Mutating a nanobody against Mini-ribonuclease 3

The target, Mini-ribonuclease 3 from Eubacteriales (possibly a single domain of it): MNCEELNLTLSCNEAKQLNPLVLAYIGDAAYEIFVRTYLLNKNINLNAHKLHVKGIKYVNAHAQSEYMKRLMDKISEEEIGIFKRGRNAKSPTVPKNANVTEYRMATGFETLLGYLHISGQKERLKEIFEFIIGEGEV

The starting binder, a nanobody of 114 residues: DVQLQESGGGLVQAGGSLRLSCAASGSFSDFEFMGWWRQAPGKEREFVARIDSGGETRLADSVKGRFTISIDSAENTLALQMNRLKPEDTAVYYCFAFSDSKYWGQGTQVTVSS

The two are predicted to dock like this:
């Protein structure tokens, strides 16, 4: 396996064919690296533990749900469709004591980000990430 | 399709109050959430307040403690009570609702003079 296999980019149509939970799996990682990079840039002198604690406030299900709801004014009909596939996906991993609505919203959020990432829509991801920075901690 | 219609906008002096209302042609119980967004001249539209289907509310930090969002089920309207208004609250305020689609009202102008 070589480094070129790590740069998978699909057409939008091909990306839409992936299972929405697979897209969420990718989106979770893409969002996490963005948040960690942003927080490191803002807090260059903090240790990994303190950076991790700050990151939780951006990546937890409550925060992802809130960002997704605030993003609705900026999300196209196509992107809403992708989000809904993730939100409506049946996942056996939903914790029984979790806020189910927030967890499903967060899964839809990650599905949208994973779709944009795997389909190579880097400029669109930047716009969404800039929005999240502007909203701050929720 | 759902129709949203705002009312209650106008000119008010700083420190004053306004109450915005949004009437919907459909049942409010059909929406996952409803709320208010605003757009000031030359700026992007921004979140103001939201009420979720379970009745939980969220407000932007810039309006916390000054604005209140509620549903009047007898009138079938979404309301935004705006107190202690500031010049920076000047904007067009849009009613918004989401279910399987996005629905926007036409907007109502709020102008806060100093």
């Amino acid at each position: 396996m070589n480094c070129e296999e790590l740069n998978l980019t699909l057409s939008c149509n091909e990306a839409k064919q992936l299972n929405p939970l697979v897209l969420a799996y990718i989106g979770d990682a893409a969002y996490e690296i963005f948040v960690r990079t942003y927080l490191l840039n803002k807090n260059i002198n903090l240790n990994a533990h303190k950076l991790h604690v700050k990151g939780i406030k951006y990546v937890n299900a409550h925060a992802q749900s809130e960002y997704m709801k605030r993003l609705m004014d900026k999300i196209s009909e196509e992107e809403i469709g992708i989000f809904k596939r993730g939100r409506n996906a049946k996942s056996p991993t939903v914790p029984k004591n979790a806020n189910v609505t927030e967890y499903r919203m967060a899964t839809g959020f990650e599905t949208l980000l994973g779709y944009l990432h795997i389909s190579g829509q880097k400029e669109r991801l930047k716009e969404i990430f800039e929005f999240i920075i502007g909203e701050g901690e929720v | 399709d759902v129709q949203l219609q705002e009312s209650g906008g106008g000119l008010v002096q700083a420190g004053g109050s306004l109450r915005l209302s949004c009437a919907a042609s459909g049942s409010f119980s059909d929406f996952e959430f409803m709320g208010w967004w605003r757009q000031a001249p030359g700026k992007e539209r921004e979140f103001v307040a939201r009420i979720d289907s379970g009745g939980e509310t969220r407000l932007a930090d810039s309006v916390k403690g000054r604005f209140t969002i509620s549903i009047d089920s007898a009138e079938n309207t979404l309301a935004l009570q705006m107190n202690r208004l500031k010049p920076e609250d000047t904007a067009v305020y849009y009613c918004f609702a989401f279910s399987d689609s996005k629905y926007w009202g036409q907007g109502t102008q709020v102008t806060v003079s100093s």

All structures and changes in binding described here were computed by a model, and none was measured. Residues are numbered sequentially along each chain, without an antibody numbering scheme.

The site was largely helical, with a hydrophobic patch of target Met72, Ile80 and Phe83 among many charged residues. In the binder's third binding loop, CDR3, Phe98 covered this patch and Phe96 touched Met72, while Lys102 hydrogen-bonded to the target backbone. In CDR1, Phe33 lay against target Lys69 and Met72, and Glu32 paired with target Arg87. CDR2 faced target Glu66, Lys69 and Arg70, and the nanobody framework met target Arg70, Asp73 and Lys74. Each variant was made from, and compared with, the best design so far, called the parent.

1. Following R50L/S99N, the target was predicted to be bound better than by the starting design. Binder Arg50 had formed a salt bridge with target Glu66, but it also sat near the positive Lys69 and Arg70. Leu50 kept the packing against Lys69 without the charge, plausibly relieving repulsion. In CDR3, Ser99 had only grazed target Arg87, whereas Asn99 made a backbone hydrogen bond to it, and binder Asp100 gained a salt bridge to the same arginine. Either mutation could have supplied the benefit, and both were carried forward.

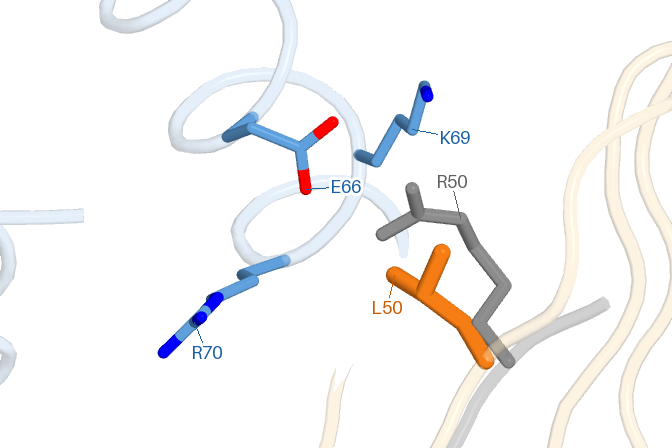
R50L beside target Glu66, Lys69 and Arg70, with the old side chain in gray, the new one in orange and target residues in blue. Throughout, dashed lines are the polar contacts of just the one model drawn; the text goes by what most predictions agree on, which may be fewer bonds.

2. Under R58Y/K102I, predicted affinity fell sharply. Binder Arg58 had bonded to target His62 and Glu66, while Lys102 had hydrogen-bonded to the backbone of target Met72 and Ile75. The variant could not be placed reliably on the target, so its new contacts were unknown. An isoleucine side chain cannot donate hydrogen bonds, which offered one possible explanation, and tyrosine lacks the charge to form a salt bridge with Glu66.

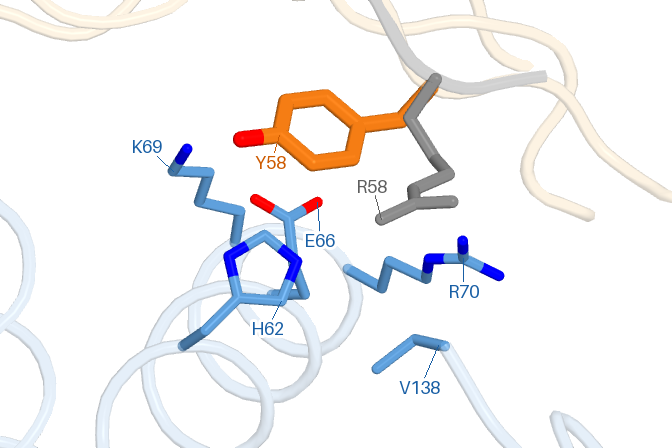
R58Y overlaid on the parent's pose, near target His62, Glu66, Lys69 and Arg70.

3. With E32S/F98K, the binder was expected to bind far less tightly, and no dependable complex emerged. Serine removed the charge that binder Glu32 had offered target Arg87. Lysine put a charge where Phe98 had covered target Met72, Ile80 and Phe83. Burying a charge without a partner is usually costly, although the two effects could not be separated here.

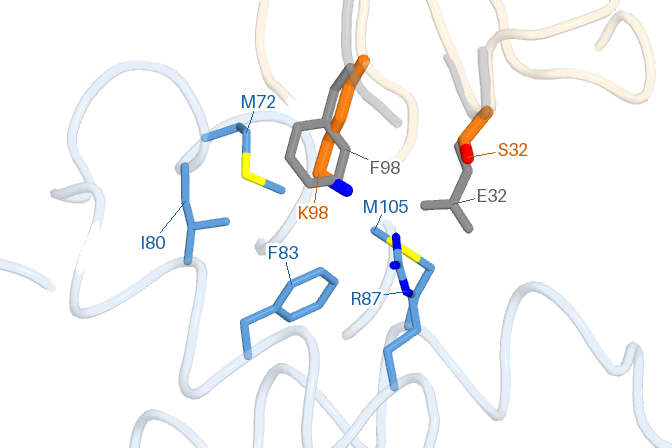
F98K and E32S overlaid on the parent's pose, with target Met72, Ile80, Phe83 and Arg87.

4. After E32D/L50R/R58H/N99S, the binder showed a computed loss in affinity relative to the parent. Binder Asp32 still paired with target Arg87, and His58 held target Glu66 by a hydrogen bond in place of a salt bridge. The other mutations undid variant 1, returning Arg50 to the vicinity of target Lys69 and Arg70 and giving up the backbone bond from position 99 to Arg87. The loss fitted the earlier interpretation without proving it.

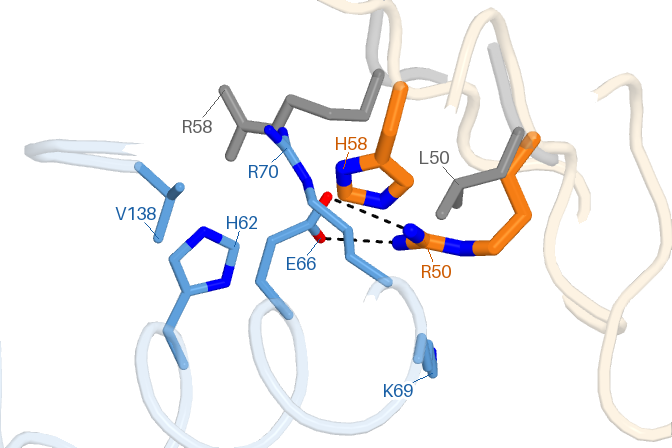
L50R and R58H with target His62, Glu66, Lys69 and Arg70.

5. The prediction for F33L/L50F/R58T/K102R was that binding went up. Binder Arg102 preserved the hydrogen bonds to the backbone of target Met72 and Ile75 and added a salt bridge to Glu77, as suits its longer reach. Phe50 lay against both target Lys69 and Arg70, whose long side chains can accommodate an aromatic ring, and Thr58 hydrogen-bonded to target Glu66. On the other hand, Leu33 did not reach target Met72, and binder Arg45 lost its backbone bond to target Lys74. All four mutations entered the parent, though not all need have helped.

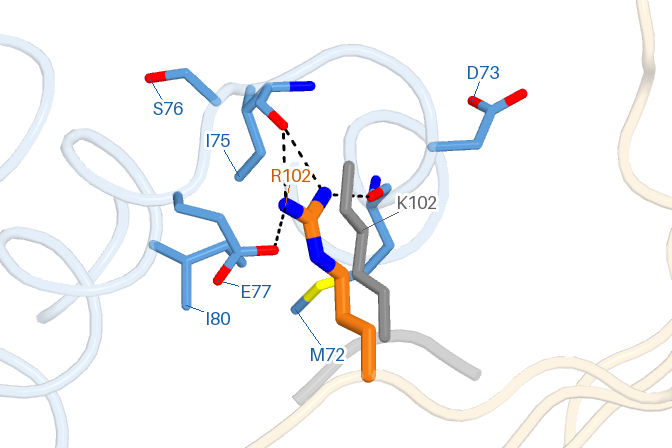
K102R with target Met72, Ile75, Glu77 and Ile80.

6. The G54P/E56S/F98V/R102L variant was judged strongly detrimental to predicted binding, and its position on the target was uncertain. Removing binder Glu56 might have eased repulsion from target Glu66 and Glu102. However, valine offered the hydrophobic patch much less surface than Phe98, leucine could not reproduce the polar bonds of Arg102, and proline would restrict the backbone at position 54. Any of these could have outweighed that relief.

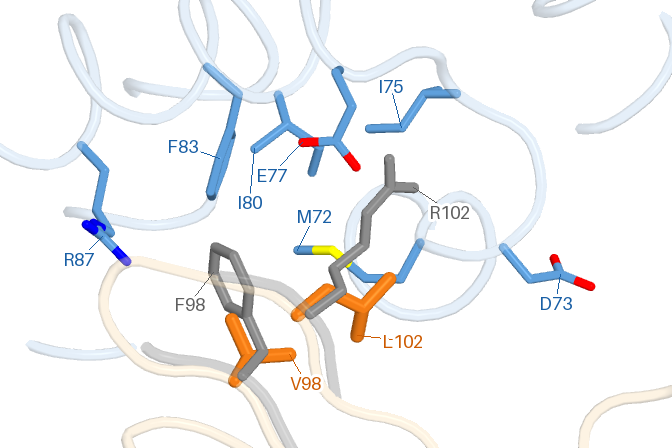
R102L and F98V overlaid on the parent's pose, with target Met72, Glu77, Ile80 and Phe83.

7. Following L33F/G54R, the target was bound better in the model than it was by the parent. Restoring binder Phe33 recovered the contact with target Met72 while keeping that with Lys69, suggesting that Leu33 had been a passenger in variant 5. Gly54 had scarcely reached target Thr101, whereas Arg54 extended to a hydrogen bond with the target's Asn99. Binder Asp52 lost its contact with Thr101. Both mutations were kept, with their separate contributions unresolved.

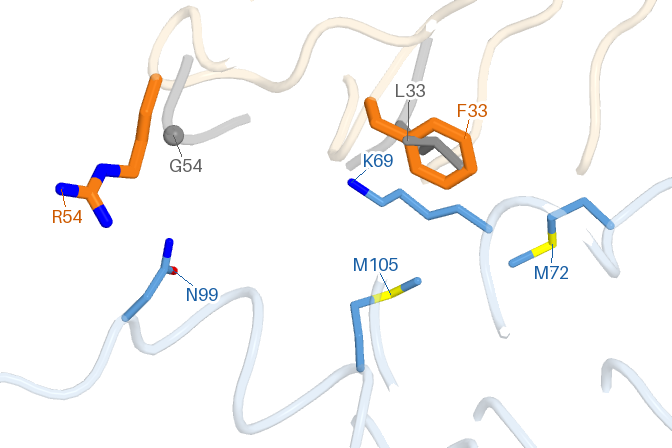
L33F and G54R with target Lys69, Met72 and Asn99.

8. Under F33Y/F96V/F98T/R102N, computed affinity dropped steeply, and the model settled on no trustworthy arrangement. Every one of the replaced binder residues had touched target Met72. Valine and threonine probably left the hydrophobic patch poorly covered, while asparagine, although able to donate hydrogen bonds, lacked the length and charge that Arg102 had used to reach target Glu77.

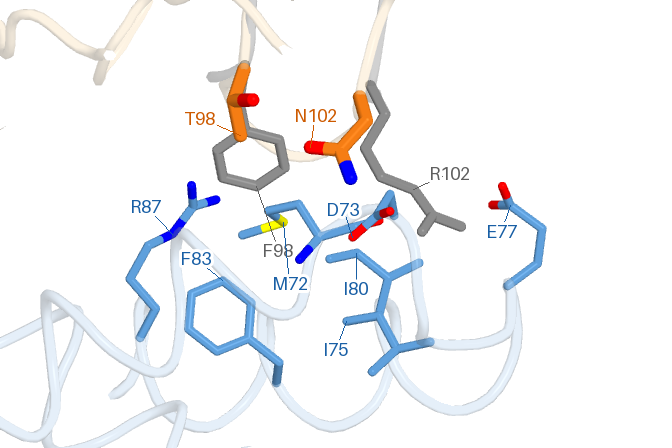
R102N and F98T overlaid on the parent's pose, with target Met72, Glu77, Ile80 and Phe83.

9. With E32V/F33W/F50P/F98I, the binder was expected to hold the target much more weakly. Binder Glu32 could no longer pair with target Arg87, and the phenylalanines facing target Lys69, Arg70 and the hydrophobic patch all changed shape. Their replacements were largely nonpolar, hinting that hydrophobicity alone was insufficient, but proline might also have distorted the backbone. Without a reliable structure, the cause remained open.

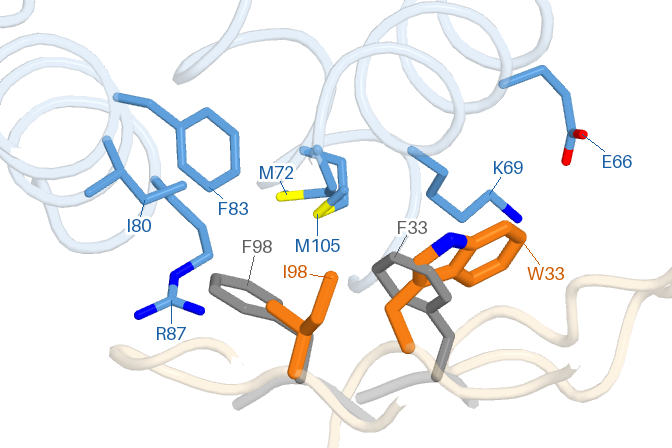
F98I and F33W overlaid on the parent's pose, with target Lys69, Met72, Ile80 and Phe83.

10. After F50R/R54T/F98W/D100W, the binder showed a large predicted loss in affinity and no well-defined binding mode. The mutations returned a positive charge beside target Lys69 and Arg70, shortened the side chain that had reached target Asn99, and removed the acid paired with target Arg87. Tryptophan may also have been too bulky at binder position 98. None could be singled out.

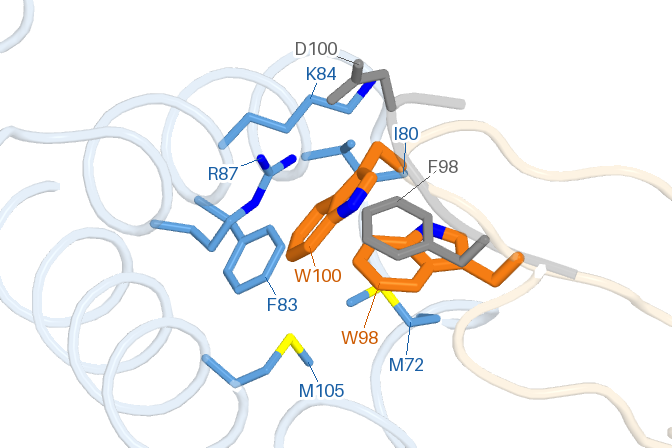
F98W and D100W with target Met72, Ile80, Phe83, Lys84 and Arg87.

11. For F33S/N99I, the computed call was that binding went far down. Serine was presumably too small to replace binder Phe33 against target Lys69 and Met72. Binder Asn99 had made a backbone hydrogen bond to target Arg87, which a branched isoleucine might have disturbed by reshaping the loop. The modelled complex was too uncertain to check either idea.

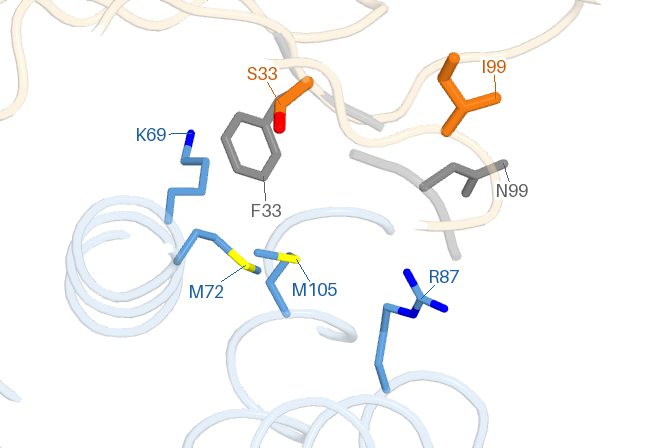
F33S and N99I overlaid on the parent's pose, with target Lys69, Met72 and Arg87.

12. The verdict on T58G was a predicted benefit to binding. Binder Thr58 had rested against target Glu66 and hydrogen-bonded to it, whereas glycine made only marginal contact. Nearby, however, binder Asp52 gained a salt bridge with target Lys69 and Leu59 a backbone hydrogen bond to target Arg70, although binder Glu56 came close to the like-charged target Glu102. Removing the side chain may have let CDR2 settle more favorably. This gain belonged to a single mutation, which was carried forward.

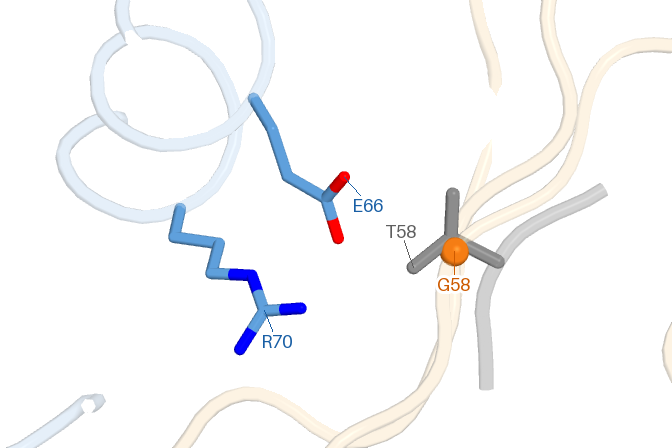
T58G with target Glu66 and Arg70.

13. Following E32R/L59N, the target was predicted to be bound far worse than by the parent, with no convincing placement of the binder. Glu32 had paired with target Arg87 and touched Met105, so reversing its charge probably turned attraction into repulsion. Binder Leu59 had made a backbone bond to target Arg70, which asparagine could in principle retain, but an effect there could not be excluded.

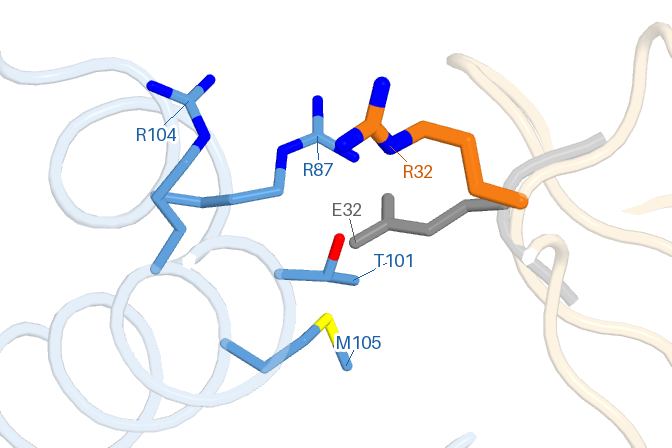
E32R overlaid on the parent's pose, with target Arg87, Thr101, Arg104 and Met105.

14. Under F50R/G58R, modelled affinity went down greatly. Both arginines formed salt bridges with target Glu66, and Arg58 also bonded to target His62. Yet binder Arg50 again sat near target Lys69 and Arg70, where Phe50 had been neutral, and the bonds that binder Asp52 and Leu59 had gained in variant 12 disappeared. The new salt bridges apparently could not pay for the repulsion and the loss of neighboring contacts.

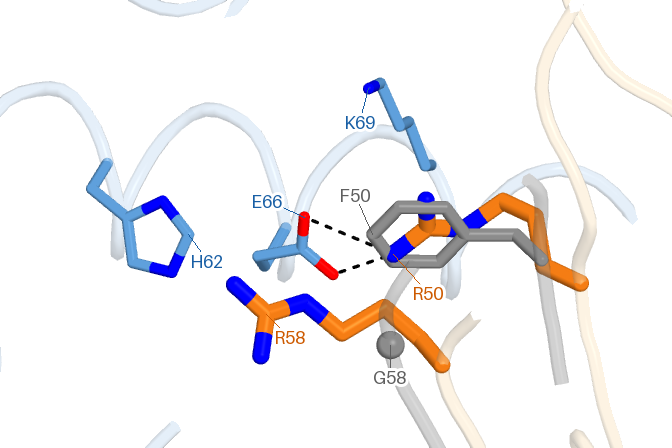
F50R and G58R with target His62, Glu66 and Lys69.

15. With N99E/D100W, the binder was expected to bind much less tightly. Binder Trp100 kept the backbone hydrogen bond to target Lys84 but lost the salt bridge from Asp100 to target Arg87. Glu99 made no lasting contact, whereas Asn99 had bonded to that arginine. An acid one position along the loop thus seemed a poor substitute, perhaps because it pointed elsewhere.

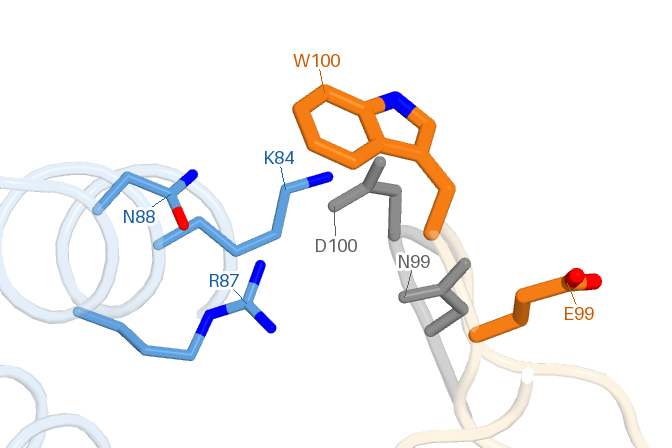
D100W and N99E with target Lys84, Arg87 and Asn88.

16. After F98Y/R102Y, the binder showed a severe computed loss in affinity and could not be positioned with confidence. Tyr98 added a hydroxyl to a ring that had faced nonpolar target side chains. Tyr102 replaced the arginine that had bonded to the target backbone and Glu77. Either change might have been enough.

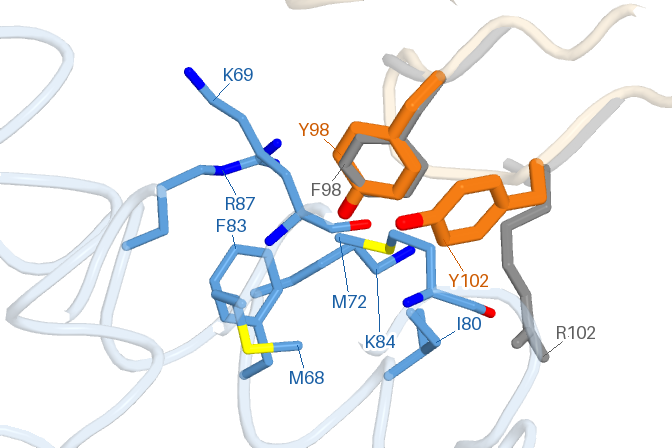
R102Y and F98Y overlaid on the parent's pose, with target Met72, Ile80 and Phe83.

17. For R102Y alone, the prediction was that binding fell sharply, again without a credible complex. Binder Arg102 had hydrogen-bonded to the backbone of target Met72 and Ile75, lain along Ile80 and paired with Glu77. A rigid, neutral tyrosine presumably could not combine these roles. Because this mutation sufficed for a large loss, variant 16 revealed little about F98Y.

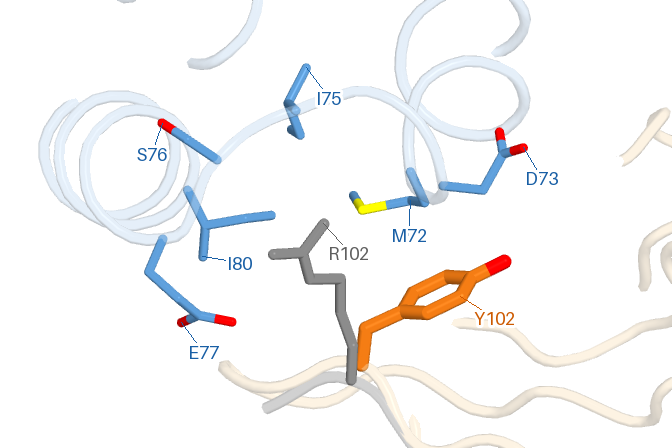
R102Y overlaid on the parent's pose, with target Met72, Ile75, Glu77 and Ile80.

The best design overall was variant 12, which differed from the start by R50F/G54R/R58G/S99N/K102R. It was predicted to bind far better than the starting nanobody, and its interface was modelled with confidence.

Its sequence: DVQLQESGGGLVQAGGSLRLSCAASGSFSDFEFMGWWRQAPGKEREFVAFIDSRGETGLADSVKGRFTISIDSAENTLALQMNRLKPEDTAVYYCFAFNDSRYWGQGTQVTVSS

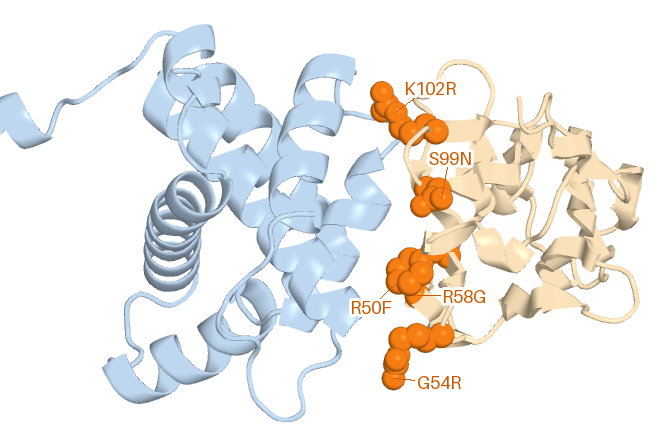
The whole final complex, with the target in pale blue, the binder in pale orange and side chains that differ from the start as orange spheres.

The predictions favored a binder that covered target Met72, Ile80 and Phe83 with phenylalanines at positions 33, 96 and 98. Every variant that replaced Phe98 fared far worse, although each carried other mutations too. Beside this patch, binder position 102 was best served by a long, positive hydrogen-bond donor, with arginine reaching both the target backbone and Glu77. Acids at binder positions 32 and 100, accompanied by Asn99, suited target Arg87. The framework contacts from Trp37, Arg45, Phe47 and Trp104 went untested.

In CDR2, the predictions favored a neutral, hydrophobic residue at position 50 against target Lys69 and glycine over threonine at 58, while Arg54 may have helped by reaching target Asn99. They disfavored designs with arginine at binder position 32 or 50, near the target's own positive charges, as well as those that gave up Phe98 or Asp100 or put an uncharged residue at 102.